# Tuning a minibinder against a RelE/ParE family toxin

The target is a type II toxin-antitoxin system RelE/ParE family toxin from Cytophagales.

Target sequence: MEKEETREYQVEFTPLSRYYFYEVLEYLYGLYPIGRAEQLADELEGMAQGLNYLPHRGKKEKWLSGREREYRFLLFNRTKRADIKIIYYIQENEGKVYVTDFFPTEMDIDKITGRSS

Starting binder sequence: MVAEIFRRHYERARDSDIDAYRALRDFEAELRAEGPVSRAELEASLSLKELAIFFRWVRAAIERGFEDEPVPILDASGREMTLREIADALVR

Predicted starting complex, target first:
């Protein structure tokens, strides 16, 4: 059983991703009691921070495929309504992962192309 | 240090159903008593979720008309920032 040498990345949240995370917390408060909403927000943040390990595992985001950056996503599926995409790209030469969006999958897909950069 | 102060007030507010505005005021009062913190130190000390909760607290105060009130959180020049300035900085 071979364990591949894996690089540890630094996960950074772009300013817009921070704002969208704040909006996701408000969305969760509309669905859940305060304690549960905050627990889910912790879990969502933890999944995003987990991109420090094997970030290439995320699926390519086809709605952003024409961009200079290769956007990928992980899917947070712990809510009772829409899943939330954690959208990011990998900057290999810096050893960094930039999280650019927290996007609820129930939103109009046209908004994903207008707010990711 | 600021993270411990924040978490104490966050946990008290959560457990005692204290609203976001009151939580901010209580946090601000303790932070002023212990000594102000730079915005950069605040952002480095809190998790993303904790920043989201703090942002919610700040918005609650802004909704009440306190957007120009200085708080014991300092910009790079050492000046106390207003709540409006803090809200803007947290999304930049």
């Amino acid at each position: 059983m071979e364990k591949e040498e894996t690089r540890e990345y630094q996960v950074e949240f772009t300013p817009l991703s921070r704002y969208y995370f704040y909006e996701v917390l408000e969305y969760l408060y509309g669905l859940y009691p305060i304690g549960r909403a905050e627990q889910l927000a912790d879990e969502l943040e933890g999944m995003a921070q987990g991109l420090n390990y094997l970030p290439h595992r995320g699926k390519k985001e086809k709605w952003l495929s024409g961009r200079e950056r290769e956007y990928r996503f992980l899917l947070f599926n712990r809510t009772k309504r829409a899943d939330i995409k954690i959208i990011y790209y990998i900057q290999e030469n810096e050893g960094k992962v930039y999280v650019t969006d927290f996007f609820p999958t129930e939103m109009d897909i046209d908004k994903i192309t207008g707010r990711s950069s | 240090m600021v993270a411990e102060i924040f978490r104490r007030h966050y946990e008290r507010a959560r457990d005692s159903d204290i609203d976001a505005y009151r939580a901010l005021r209580d946090f601000e009062a303790e932070l002023r008593a212990e000594g102000p913190v730079s915005r950069a130190e605040l952002e480095a000390s809190l998790s993303l979720k904790e920043l989201a909760i703090f942002f919610r607290w700040v918005r609650a105060a802004i909704e009440r008309g306190f957007e120009d009130e200085p708080v014991p959180i300092l910009d790079a020049s050492g000046r106390e920032m207003t709540l409006r300035e803090i809200a803007d900085a947290l999304v930049r």

All structures and binding outcomes here are computed, and none has been tested by experiment.

## 1. L48K/R56Y

The first parent, or best design so far, is the starting binder. On its fourth helix, Leu48 nestles among target Phe13, Arg18, Phe21, Glu45 and Phe102, while Arg56 forms a salt bridge with target Glu26 and leans on Tyr29. Could L48K/R56Y weaken the interaction?

Yes, it is predicted to weaken it greatly, and the variant finds no reliable placement. Lysine would bring a charge into a largely aromatic pocket, and tyrosine cannot keep the salt bridge. Either swap could be responsible.

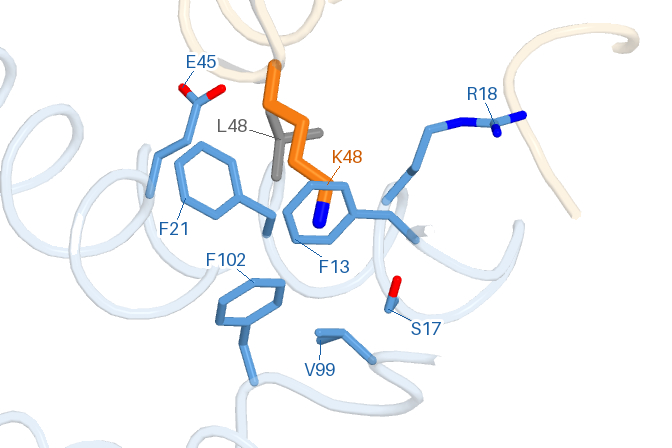
L48K overlaid on the parent's pose near target Phe13, Arg18, Phe21, Glu45 and Phe102, with the old side chain gray, the new one orange and target residues blue. In every panel, a dashed line is a polar contact in that particular model; the text goes by what most predictions agree on, which may be fewer bonds.

## 2. L48S/V91R

Binder Leu48 occupies the aromatic pocket, and Val91, on the fifth helix, rests against target Tyr19 and Tyr22. Does L48S/V91R do anything to binding at all?

Yes, modelled binding falls sharply, with no dependable docked structure. Serine probably leaves the pocket underfilled, while arginine replaces a compact nonpolar contact with a long, charged side chain.

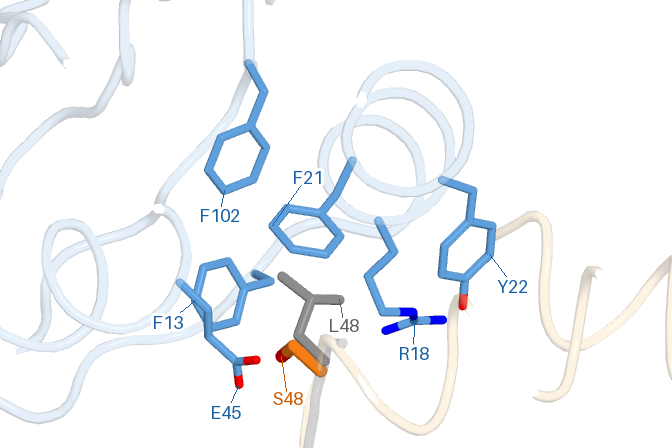
L48S overlaid on the parent's pose near target Phe13, Arg18, Phe21 and Phe102.

## 3. F55R/W57F

On the binder's fourth helix, Phe55 lies against target Tyr22, whereas Trp57 has no lasting contact with the target. What is the expected outcome of F55R/W57F relative to the parent?

Binding is likely much impaired, and the complex is too uncertain to read. Losing the ring beside Tyr22 may matter, but shrinking Trp57 could also disturb the binder's own fold.

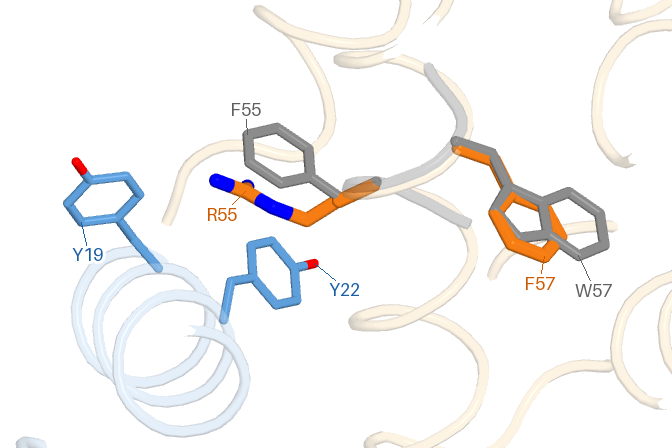
F55R/W57F overlaid on the parent's pose near target Tyr19 and Tyr22.

## 4. A52R/R56H

Binder Ala52 sits against target Phe21, Tyr22 and Leu25. One helical turn along, Arg56 reaches target Glu26 and Tyr29. Is A52R/R56H a gain, a loss or a wash?

It is a large predicted loss, leaving no trustworthy binding mode. A space that suits alanine's methyl group plausibly has no room for arginine, though this pair does not separate that effect from the histidine's.

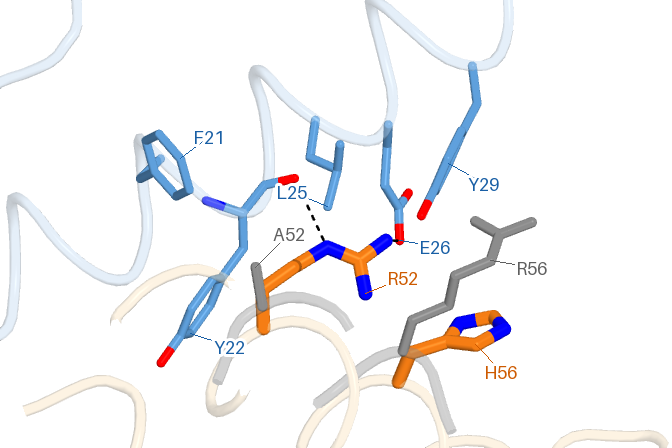
A52R/R56H near target Phe21, Tyr22, Leu25, Glu26 and Tyr29.

## 5. L48A/K49E

Next to the pocket residue Leu48, binder Lys49 touches target Phe21, Glu38 and Ala41 and forms a salt bridge with Asp42. Both binder residues hydrogen-bond to target Glu45 through the backbone. Might L48A/K49E loosen the interaction?

Yes, it likely loosens it severely, and no convincing complex emerges. Alanine removes most of leucine's nonpolar bulk, and glutamate would face an already acidic patch, so both are plausible liabilities.

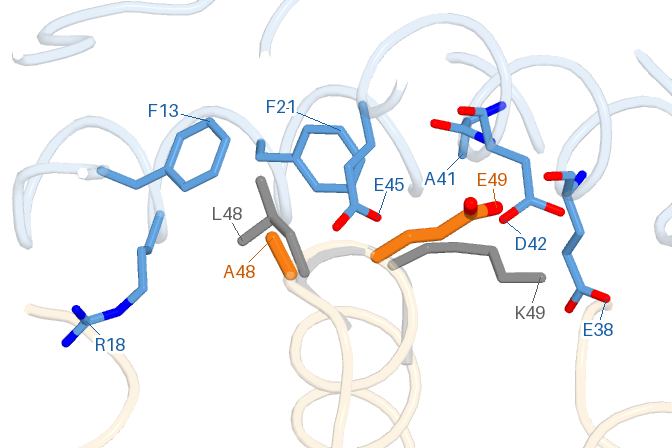
L48A/K49E overlaid on the parent's pose near target Phe13, Phe21, Glu38, Asp42 and Glu45.

## 6. E11R/F55Y

Binder Glu11, on the first helix, makes no persistent target contact, and Phe55 meets target Tyr22. Does E11R/F55Y make any difference to binding?

Yes, it is predicted to strengthen it, and this variant becomes the parent. Tyr55 keeps target Tyr22 and also reaches Tyr19, while Arg11 makes no steady contact. Elsewhere, binder Ile53, Arg59 and Leu90 lose links to target Glu38, Glu23 and Tyr22, respectively.

The broader aromatic contact may help, as may a more positive binder facing an acidic surface. Neither swap is tested alone.

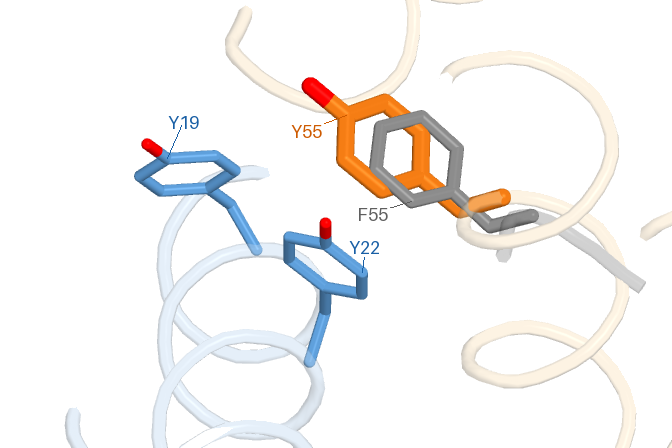
F55Y beside target Tyr19 and Tyr22.

## 7. K49S/R56H

Binder Lys49 forms a salt bridge with target Asp42 and touches Phe21, Glu38 and Ala41. Arg56 pairs with target Glu26 and contacts Tyr29. How should K49S/R56H compare with the parent?

Binding is likely improved, and both swaps carry forward. Ser49 retains Phe21 and the backbone bond to target Glu45, adding another hydrogen bond to that glutamate. His56 hydrogen-bonds to Glu26 and stays against Tyr29. Binder Leu51, Ala52 and Ile53 gain contacts with target Tyr22, Leu25 and Glu38, respectively, though binder Glu43 loses its salt bridge to target Arg18.

Shorter side chains may let the helix seat more snugly, outweighing the lost salt bridges. Histidine's presence here also points to Arg52 as the likelier problem in variant 4.

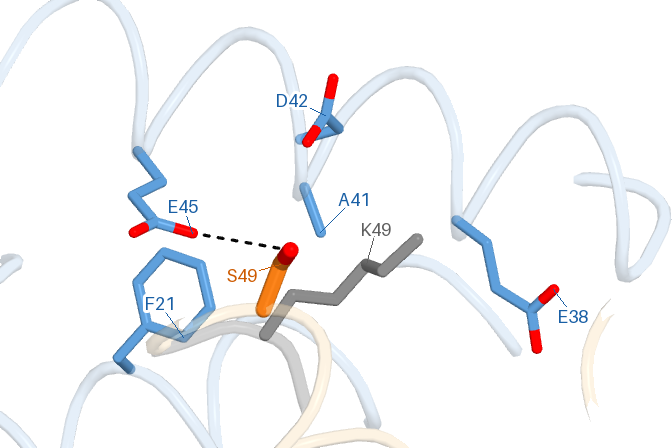
K49S near target Phe21, Glu38, Ala41, Asp42 and Glu45.

## 8. L51Y/V91W

Binder Leu51, on the fourth helix, touches target Tyr22, and Val91 touches both Tyr19 and Tyr22. Does L51Y/V91W come out ahead, behind or even?

It comes out behind in predicted binding. Tyr51 contacts target Arg18 instead of Tyr22, and Trp91 adds Arg18 to the two tyrosines. Meanwhile, binder Ala52 loses target Leu25, Arg59 loses Glu23, and Leu90 loses its backbone bond to Tyr22. The larger rings may gain their contacts by nudging their neighbors out of position.

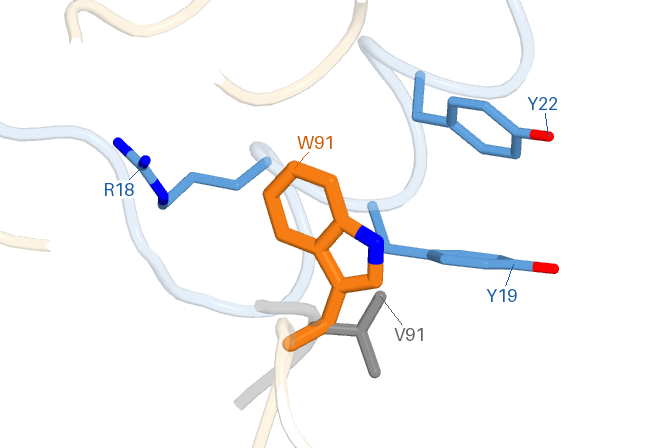
V91W near target Arg18, Tyr19 and Tyr22.

## 9. L48V/R59L

Binder Leu48 fills the aromatic pocket, and Arg59, farther along the same helix, forms salt bridges with target Glu23 and Glu26. Could L48V/R59L cost binding strength?

Yes, the predicted cost is large. Val48 keeps target Phe13, Phe21 and the backbone bond to Glu45 but no longer reaches Arg18 or Phe102. Leu59 has no stable target contact, and binder Leu90 loses its bond to target Tyr22. Valine seems too short for the pocket despite being nonpolar, although the missing charge at 59 may contribute.

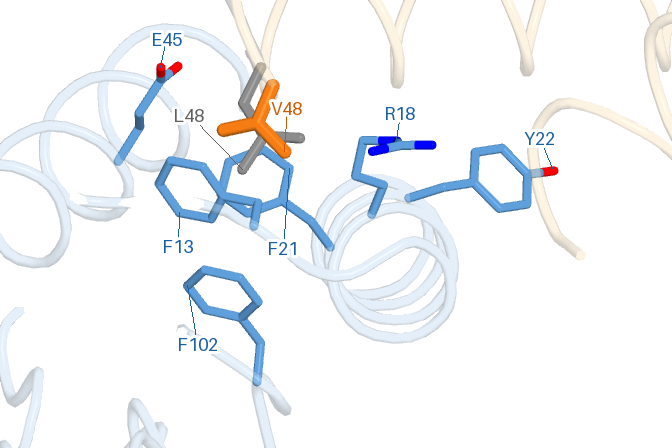
L48V near target Phe13, Arg18, Phe21, Glu45 and Phe102.

## 10. L48H/R92P

Binder Leu48 sits among the target's phenylalanines, while the terminal Arg92 only grazes target Pro15 and Arg18. Does L48H/R92P affect binding?

Yes, computed binding is far weaker, and the binder has no well-defined position. Histidine's flat, polar ring is probably a poor substitute for leucine in this pocket. Proline could also distort the end of the binder's last helix.

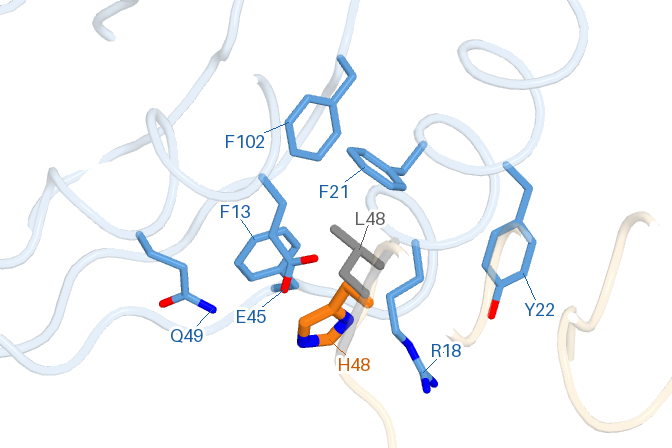
L48H near target Phe13, Arg18, Phe21, Glu45 and Phe102.

## 11. I53L/H56R

On the fourth helix, binder Ile53 touches target Glu38, and His56 hydrogen-bonds to target Glu26 while resting on Tyr29. What is the outlook for I53L/H56R against the parent?

Binding is likely much worse. Leu53 adds target Leu25, and Arg56 restores the Glu26 salt bridge while touching Tyr22, Leu25 and Tyr29. Binder Arg14 and Glu43 gain salt bridges to target Glu38 and Arg18, and binder Arg59 reaches target Tyr22. However, binder Ser49, Leu51 and Ala52 lose their contacts with target Phe21, Tyr22 and Leu25, respectively.

Close packing at the center appears to matter more than extra salt bridges. Since earlier parents tolerate Arg56, the trouble may lie with Leu53 or with the combination.

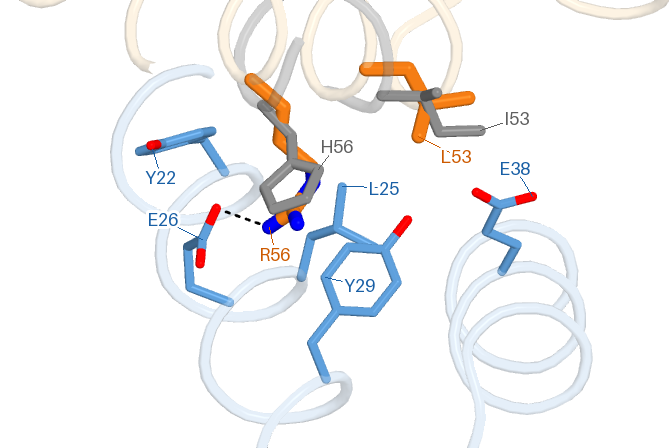
I53L/H56R near target Tyr22, Leu25, Glu26, Tyr29 and Glu38.

## 12. A52L/Y55W

Binder Ala52 fits against target Phe21, Tyr22 and Leu25, and Tyr55 also contacts Tyr22. Is A52L/Y55W a gain, a loss or a wash?

The prediction is a heavy loss, with no credible docking arrangement. Both swaps add bulk around the same target tyrosine, so crowding is a reasonable explanation even though the new residues are hydrophobic.

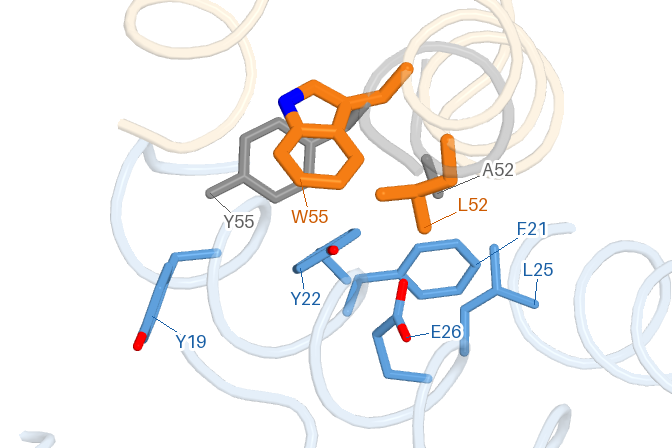
A52L/Y55W near target Tyr19, Phe21, Tyr22, Leu25 and Glu26.

## 13. L90E/R92K

Near the binder's C-terminus, Leu90 makes a backbone hydrogen bond to target Tyr22, and Arg92 brushes target Pro15 and Arg18. Could L90E/R92K weaken the interaction?

Yes, it is expected to weaken it. Glu90 touches Tyr22 without the hydrogen bond, Lys92 only skims Pro15, and binder Val91 loses its contact with Tyr22. The end of the helix may shift when a nonpolar residue turns acidic, though the lysine's share is unknown.

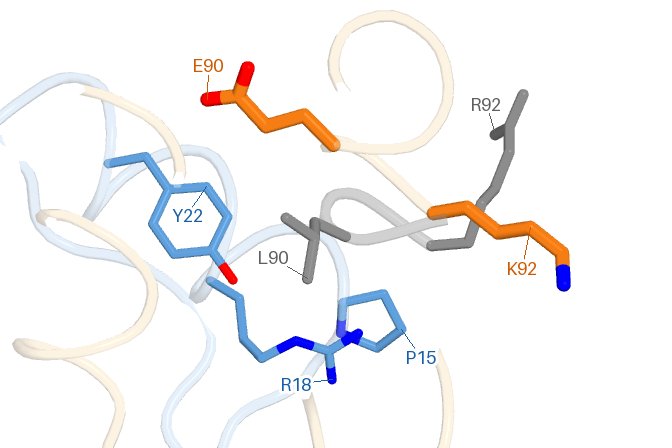
L90E/R92K near target Pro15, Arg18 and Tyr22.

## 14. S49R/R92L

Binder Ser49 touches target Phe21 and hydrogen-bonds to Glu45, while Arg92 has only glancing contact with target Pro15 and Arg18. Does S49R/R92L change binding at all?

Yes, modelled binding weakens. Arg49 keeps Phe21, reaches target Ala41 and forms a salt bridge with Asp42, but holds Glu45 only through the backbone. Leu92 makes no lasting contact. Binder Glu43 regains target Arg18, while binder Leu51 and Leu90 lose their links to target Tyr22 and binder Arg59 loses target Glu23.

Consistent with variant 7, a long basic residue at 49 may hinder close seating, although Leu92 could contribute.

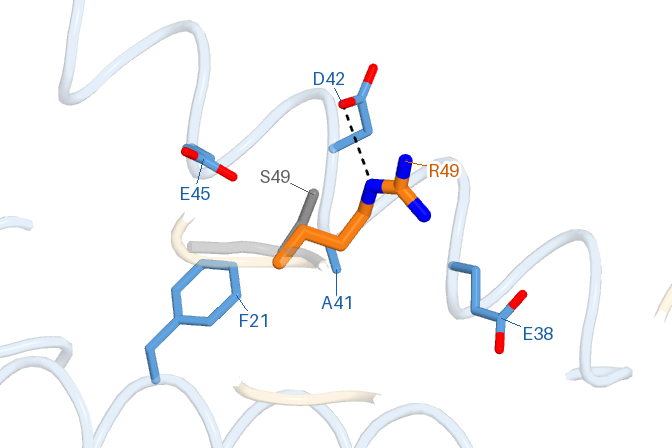
S49R near target Phe21, Glu38, Ala41, Asp42 and Glu45.

## 15. A52N/R92K

Binder Ala52 is tucked against target Phe21, Tyr22 and Leu25, and Arg92 sits at the fringe by target Pro15 and Arg18. How is A52N/R92K expected to fare against the parent?

Binding is likely far poorer, and the modelled placement is unreliable. Lys92 still allows a docked complex in variant 13, making Asn52 the stronger suspect. It adds both bulk and polarity at a tight, nonpolar spot.

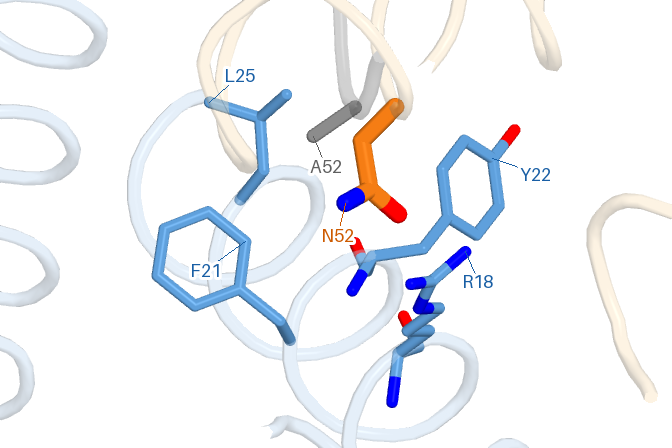
A52N near target Arg18, Phe21, Tyr22 and Leu25.

## 16. E43M/R59K

Binder Glu43, on the third helix, has no steady target contact in this parent. Arg59 forms salt bridges with target Glu23 and Glu26. Is E43M/R59K a step up, a step down or neither?

It is a predicted step up, and both swaps are kept. Met43 makes no persistent contact, and Lys59 only brushes Glu26, so the contacts do not explain the gain. The Arg59 salt bridges appear dispensable here, which adds to the suspicion of Val48 in variant 9.

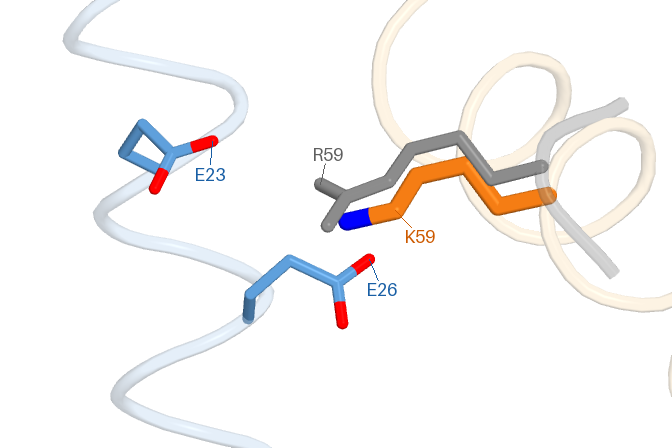
R59K near target Glu23 and Glu26.

## The resulting design

Variant 16 is the best overall, carrying E11R/E43M/K49S/F55Y/R56H/R59K. It is predicted to bind far better than the starting binder, with a confidently modelled interface.

Final binder sequence: MVAEIFRRHYRRARDSDIDAYRALRDFEAELRAEGPVSRAELMASLSLSELAIFYHWVKAAIERGFEDEPVPILDASGREMTLREIADALVR

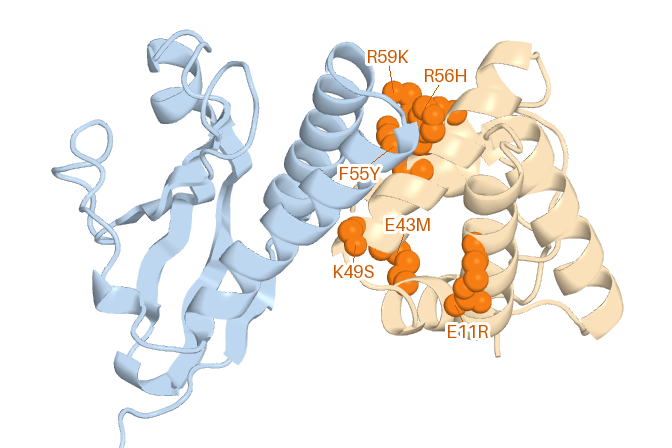
The final complex, with the target pale blue, the binder pale orange and side chains that differ from the start as orange spheres.

## What does this target want from a binder?

The predictions favor a closely seated fourth helix, although paired swaps make each position's preference an inference. At its center are leucine at 48, filling the pocket around target Phe13, Phe21 and Phe102, and alanine at 52, fitting against target Phe21, Tyr22 and Leu25. Every variant that replaces either is predicted to bind far worse.

Beside them, the models favor compact hydrogen-bonding residues: serine at 49 for target Asp42 and Glu45, and histidine at 56 for target Glu26 and Tyr29. Target Tyr22 gathers binder Leu51, Tyr55, Val91 and the backbone of Leu90, suggesting a need for moderate nonpolar side chains and a ring at 55. At another edge, binder Tyr10, Arg14 and Ile53 meet target Glu38 through a hydrogen bond, a salt bridge and packing, respectively.

The predictions argue against shrinking or adding polarity to position 48, enlarging 52, crowding target Tyr22 with bigger rings, and gaining salt bridges at the expense of a close central fit.